# A helical minibinder on a Roadblock/LAMTOR2 surface

The surface this binder covers is one face of a helix, with its neighbouring loops, on a Roadblock/LAMTOR2 domain-containing protein from Pseudomonadaceae.

Target sequence: MTQLSAANPELFQHLQKQAQAELDELMNSLSGLSAGVIATSDGFEVAARARAGVEVSKLAAMACSISALGAMVGVESEIGQYQNVVVEADEGYVVIIDIPHPLYPMILNLVAARNEVLGQVLYLAKRAVSRVSKAS

Starting binder, 63 residues: HIMSNKAKKKNAKIIVYLRRMIAANERFLELEEEDGDGSEALIEFLKALIAGLKEALAEHEAQ

Predicted structure:
């Protein structure tokens, strides 16, 4: 449990419900997504949905570490506000997108098969992120 | 020595992200240590990474 969730448990529970709903909508819309997790920026799970046998807790922690490093690269390179990282591999993608909620900074992490079109995954994921970042 | 306003703003952002990265890797280490199939090599790597990140954080906080 994060310190933020303990300080305002009703808001955090509402955000968990909103985050789970958006994740479910993504996973329903994109059949090639094998896993999705929304986590606080320090790696604690807020929402998750995955096929059997996929361990999302380690994925969440790794994604948050990658996101923080990516953000530092953005600062050092002076290219503006960090938005996302894509890990492209032989059999798929991992997409890691910042959720800049004003009270609960989070990340969205998606694992997608190669048959998903990356542009569509990013478009739908960024839309979901926008909705979660505005939830109150 | 005195840092410029641009350098101070850059430094402040780096401090925030170093803290987040440390916290995330501490969580990853915890999960790996609790895993019955956890990797000793990964555990040692994470410990070294976290230590290095904390040293970097201390340097930025001293500025």
């Amino acid at each position: 449990m994060t310190q933020l969730s303990a300080a305002n448990p009703e808001l955090f529970q509402h955000l968990q419900k909103q985050a789970q709903a958006e994740l479910d909508e993504l996973m329903n819309s994109l059949s090639g997504l094998s896993a999705g997790v929304i986590a606080t920026s320090d790696g604690f799970e807020v929402a998750a949905r995955a096929r059997a046998g996929v361990e999302v807790s380690k994925l969440a922690a790794m994604a948050c570490s990658i996101s923080a490093l990516g953000a530092m690269v953005g600062v050092e390179s002076e290219i503006g506000q960090y938005q996302n990282v894509v890990v492209e591999a032989d059999e798929g993608y991992v997409v890691i997108i910042d959720i800049p909620h004003p009270l609960y900074p989070m990340i969205l992490n998606l694992v997608a098969a190669r048959n998903e079109v990356l542009g569509q995954v990013l478009y739908l994921a960024k839309r979901a992120v926008s909705r979660v970042s505005k939830a109150s | 020595h005195i840092m410029s306003n641009k350098a101070k703003k850059k430094n402040a952002k780096i401090i925030v992200y170093l803290r987040r990265m440390i916290a995330a890797n501490e969580r990853f280490l915890e999960l790996e240590e609790e895993d019955g199939d956890g990797s000793e090599a990964l555990i040692e790597f994470l410990k070294a990474l976290i230590a290095g990140l904390k040293e970097a954080l201390a340097e930025h906080e001293a500025q």

The target's K58 sits at one end of this face, and its acidic E76 and E78 at the other. Between them lie mostly small or nonpolar target residues, including A61, C64, S65, A68, M72 and V75. The binder lays its first helix along this strip.

All structures here are models, and every outcome is computed from them rather than measured. Each design makes swaps in the binder and is compared with the working design, meaning the best so far.

## The middle of the strip and the lysine end

Adding A24S+N25T+R27E to the starting binder should make binding weaker. Originally, A24 rests on target C64 and S65, N25 hydrogen-bonds to that serine, and R27 lies against target F44. The variant cannot be placed reliably, so its contacts are unknown, though the shorter threonine may miss the hydrogen bond.

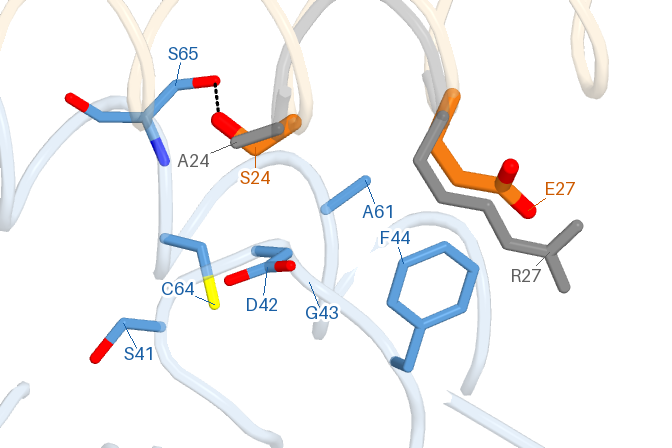
A24S and R27E near target F44, C64 and S65, with old side chains gray, new ones orange and target residues blue. These views use one predicted model apiece and draw its polar contacts as dashes; only those that persist from model to model count as bonds in the text.

The likely effect of F28D+E32Y is that binding gets much weaker. Binder F28 covers target K58, A61 and M62, while E32 forms a salt bridge with that lysine. No dependable pose emerges for the variant. Putting a charge on a largely nonpolar patch while removing an ion pair plausibly costs too much.

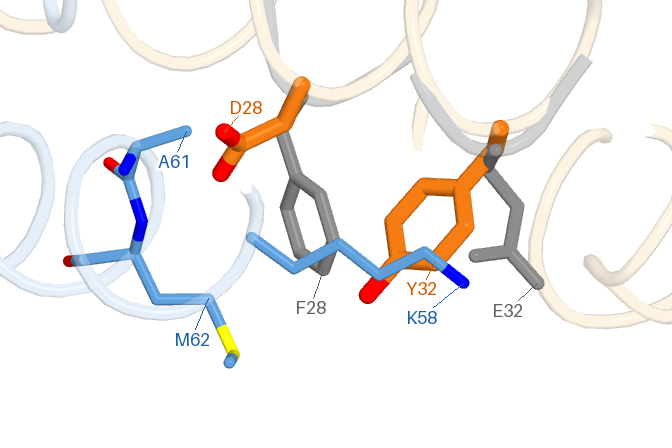
F28D+E32Y laid onto the earlier design's pose, beside target K58, A61 and M62.

The F28W+A51E variant's engagement with the target likely intensifies. Tryptophan stays on target A61 and M62 but leaves K58, against which binder E32 now packs. Position 51, on the binder's second helix, has no steady target contact before or after. The broader ring is thus the more obvious explanation, although it is not tested alone. Both swaps enter the working design.

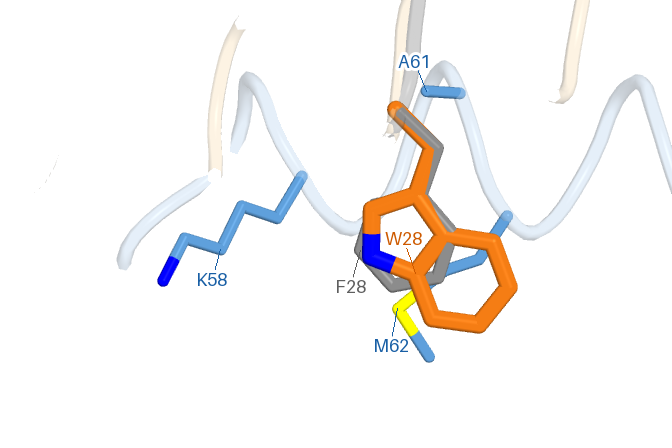
F28W beside target K58, A61 and M62.

## The patch around target M72

Adding I14Y+L18Y+R20H should make binding far weaker. Binder I14 and L18 meet target M72, I14 also meets V75, and R20 reaches the target's loop residues S41 and P105. The variant's position is uncertain; perhaps two tyrosines a turn apart crowd the methionine.

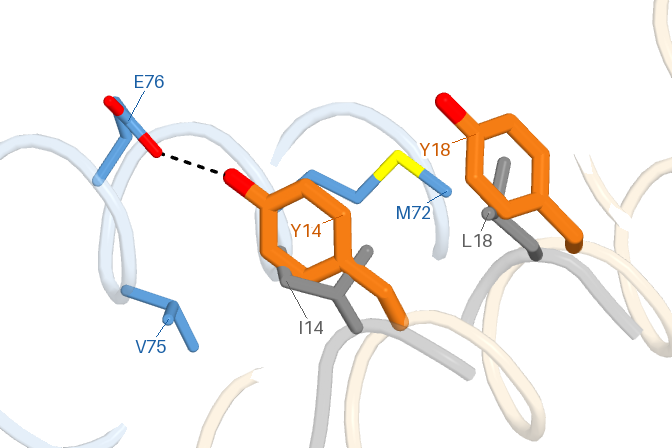
I14Y and L18Y beside target M72, V75 and E76.

The predicted effect of I14M+M21Y+E30Q is that binding gets stronger. M14 keeps the isoleucine's contacts with target M72 and V75. Y21 retains target A68, L69 and M72 and extends to S65, while position 30 stays out of steady contact. A flat ring may cover this stretch more fully, but the gain belongs to the three swaps together, and all are carried forward.

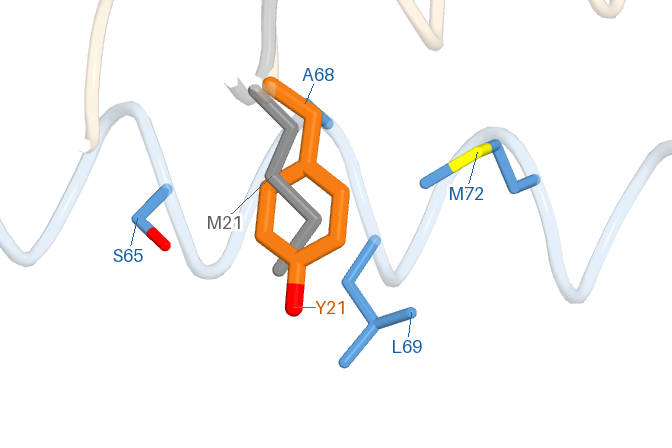
M21Y beside target S65, A68, L69 and M72.

## Outside the contact face

With N5P+L53A, engagement with the target likely grows stronger. Neither binder position touches the target steadily, before or after, so the contacts do not explain the result. Both swaps join the working design.

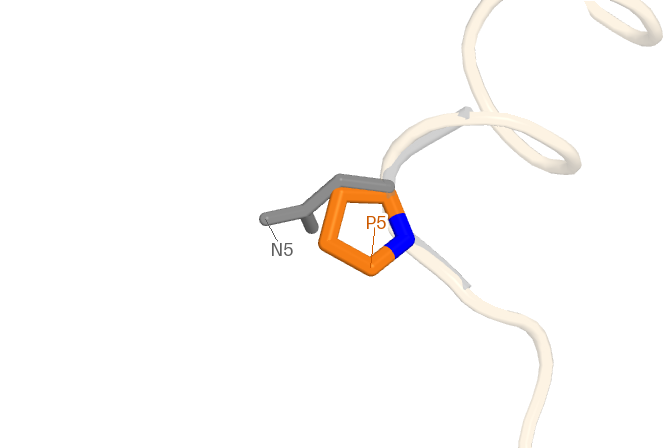
N5P, with no target residue close enough to be drawn.

## Along the binder's first helix and into its loop

Adding K13R+Y17E+D35E should make binding weaker. R13 still touches target V75, but E17 loses that residue, keeping A71 and M72. E35 gives up the salt bridge to target K58 and lies near the like charge of target E55. Binder R20 leaves target P105 for packing on A68, a hydrogen bond to S67 and a salt bridge to D98, apparently without repaying the losses.

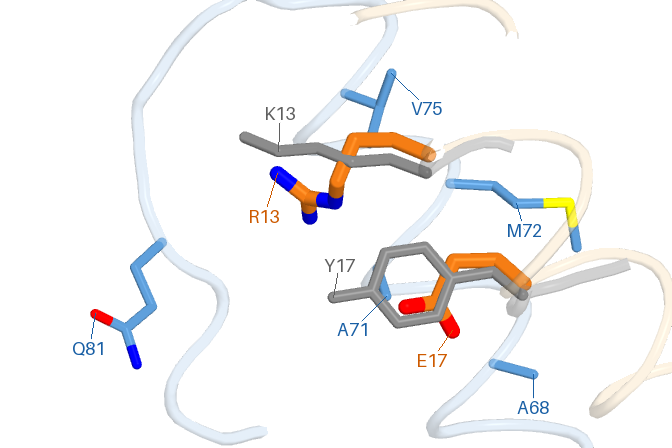
Y17E and K13R beside target A71, M72 and V75.

The likely effect of K6R+E32D is that binding gets weaker. The salt bridges to target E78 and K58 both survive. However, binder positions 32 and 35 stop packing against that lysine, and binder R27 loses target G43. This suggests that conserving charge is not enough, and that glutamate's extra methylene helps seat this end of the helix.

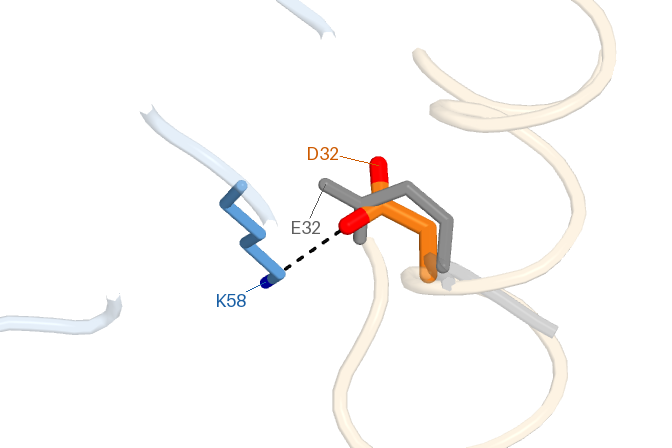
E32D beside target K58.

The A24I+E32F variant's engagement with the target likely fades sharply. The small A24 fits against target C64 and S65, and E32 pairs with target K58. No trustworthy arrangement is found after the swaps. A branched isoleucine may hold the helices apart, and phenylalanine cannot form a salt bridge; either could account for the loss.

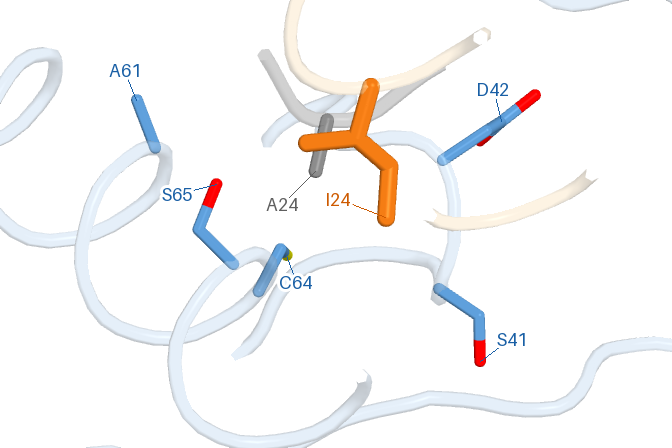
A24I beside target S41, D42, C64 and S65.

Adding Y17V+D35Q should loosen binding. Valine touches the same target residues as tyrosine, A71, M72 and V75, though presumably over less area. Q35 stays against target K58 but has a hydrogen bond in place of the salt bridge. Elsewhere, binder K10 gains bonds to target E78 and the E76 backbone, and binder R20 trades target S41 and P105 for a salt bridge with D98. Again, new polar contacts do not seem to compensate.

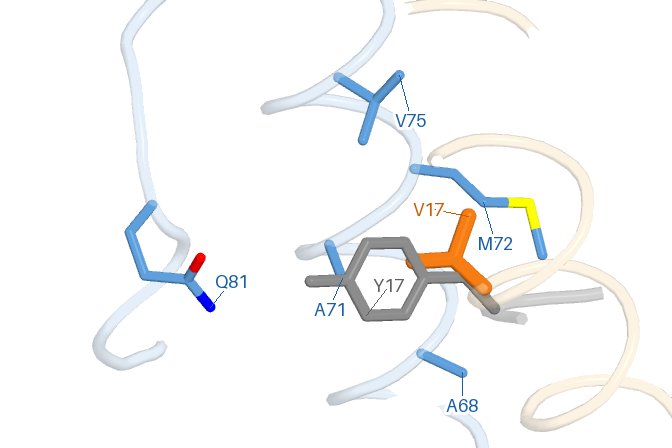
Y17V beside target A71, M72 and V75.

The predicted effect of Y21I+R27W is that binding gets much weaker. In the working design, Y21 spans target S65, A68, L69 and M72, and R27 lies over target G43, F44 and A61. The variant has no reliable pose to inspect. Isoleucine may cover the centre poorly, and a rigid indole may not fit where a flexible arginine does.

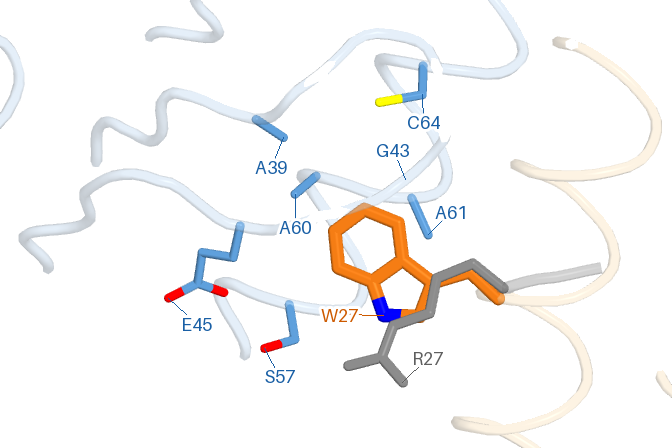
R27W beside target G43, A60, A61 and C64.

The L18T+L31V+E32D variant's hold on the target likely fades. T18 only grazes target M72, where leucine packs, while V31 keeps target S57 and K58. As in the earlier E32D design, the salt bridge persists but positions 32 and 35 no longer pack on the lysine. Binder W28 gains target S65, yet the smaller side chains probably leave a looser fit overall.

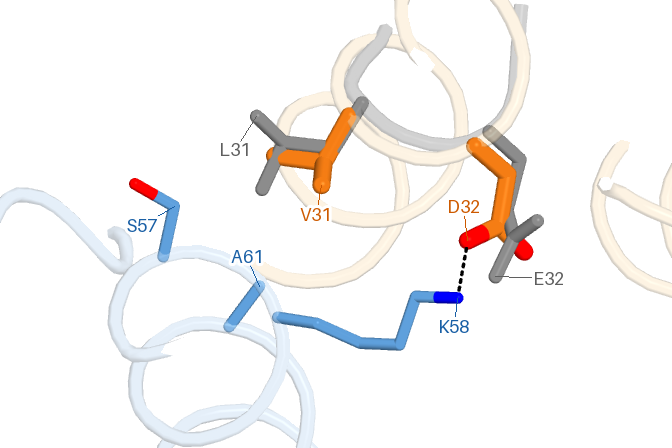
L31V and E32D beside target S57, K58 and A61.

Adding Y17N+D35P should make binding weaker. N17 keeps target A71 and M72 but loses V75. P35 has no steady hold on target K58, and binder D37 comes near the like-charged target E55. Binder R20 moves from target S41 and P105 to S67 and D98. Every design that replaces Y17 also removes the D35 salt bridge, so the two possible costs cannot be separated.

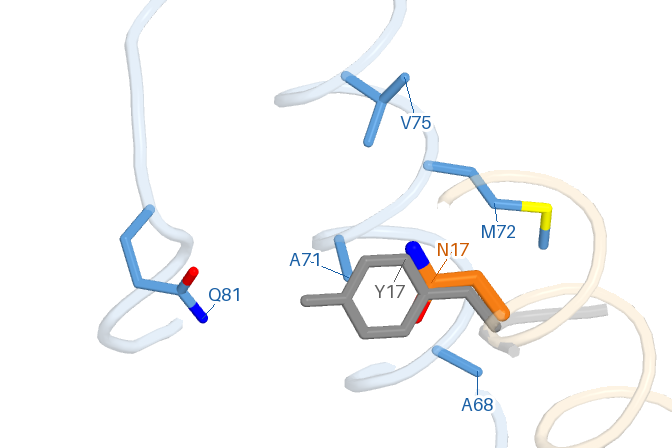
Y17N beside target A71, M72 and V75.

The likely effect of Y21L+L31Y is that binding gets far weaker. L21 meets the same target residues as tyrosine, and Y31 adds target A61 to S57 and K58. Binder R27 leaves A61 and hydrogen-bonds to the backbone of target D42, while binder K10 and E32 lose packing on target E76 and K58, respectively. Changes at both ends hint at a shifted helix, but the contacts do not fully explain so large a drop.

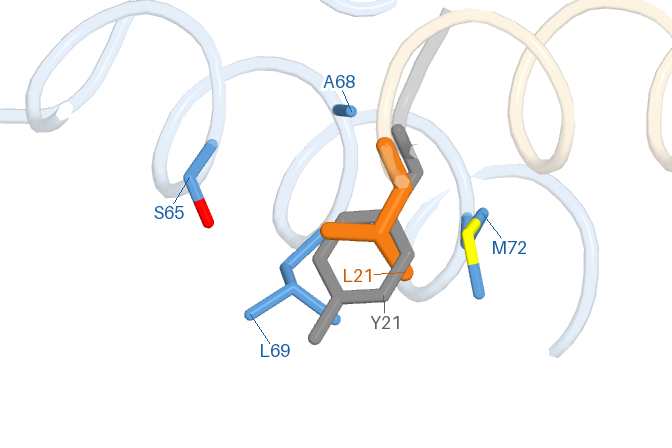
Y21L beside target S65, A68, L69 and M72.

## The charged rim

With K10N+R27E, engagement with the target likely fades. N10 still touches target V75 but loses both the packing and the salt bridge with E76. E27 keeps target A61 while losing G43 and F44, and binder R20 slips off target P105. The long, basic side chains probably suit this acidic rim in both reach and charge.

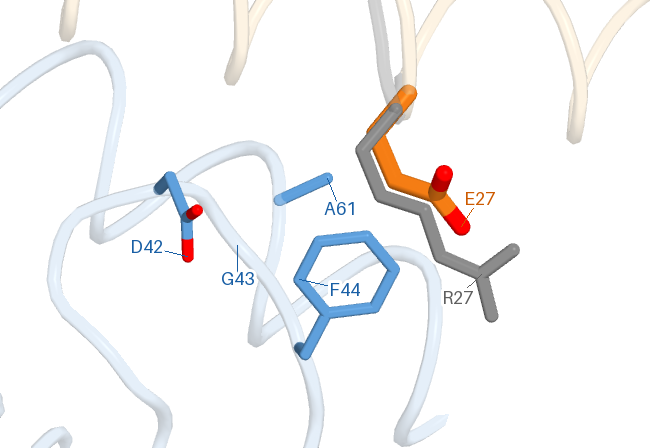
R27E beside target D42, G43, F44 and A61.

Adding L18A+A23K+D35E should weaken binding. A18 scarcely reaches target M72, echoing threonine at that position, and K23 touches target D42 as alanine does. E35 keeps its packing and salt bridge with target K58 this time, but again approaches target E55. Thinner nonpolar contact and charge repulsion are both plausible causes.

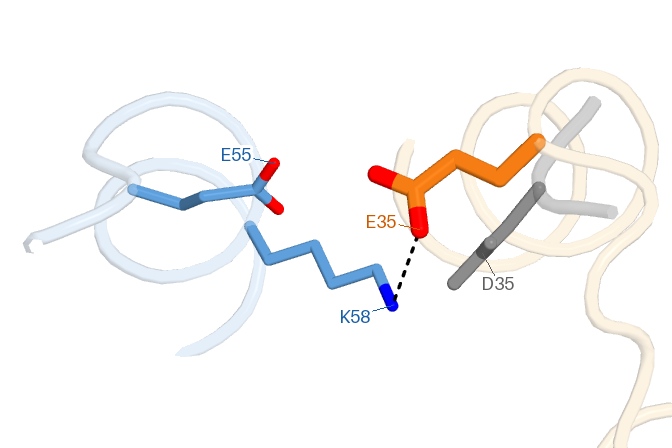
D35E beside target E55 and K58.

## The whole interface

The best design carries N5P+I14M+M21Y+F28W+E30Q+A51E+L53A. It is predicted to bind far better than the starting binder, and its interface is modelled with confidence.

Final sequence: HIMSPKAKKKNAKMIVYLRRYIAANERWLQLEEEDGDGSEALIEFLKALIEGAKEALAEHEAQ

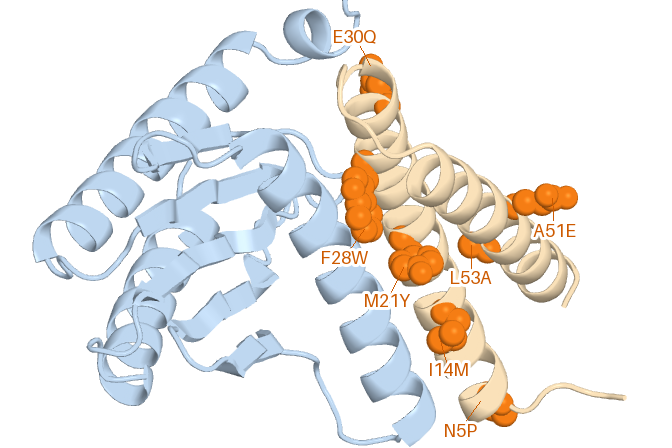
The final complex, with the target pale blue, the binder pale orange and side chains that differ from the start as orange spheres.

The predictions favor a helix with a nonpolar middle and ends that complement the target's charges. Because the swaps come in groups, each positional preference is an inference. On the binder, M14, Y17 and L18 gather around target M72, the broad rings of Y21 and W28 cover the target helix, and the small A24 and hydrogen-bonding N25 face target S65. At one end, basic K6 and K10 meet target E78 and E76. At the other, L31, E32 and D35 surround target K58, with the longer acid favored at 32 and the shorter at 35. Binder R20 and R27 reach the flanking loops.

The same predictions argue against added bulk at binder positions 24 and 31, paired tyrosines at 14 and 18, and smaller side chains at 17 or 18. They also disfavor branched aliphatic residues at 21, acids at 27 or 28, and swaps that give up a salt bridge to target K58 or bring an acid close to target E55.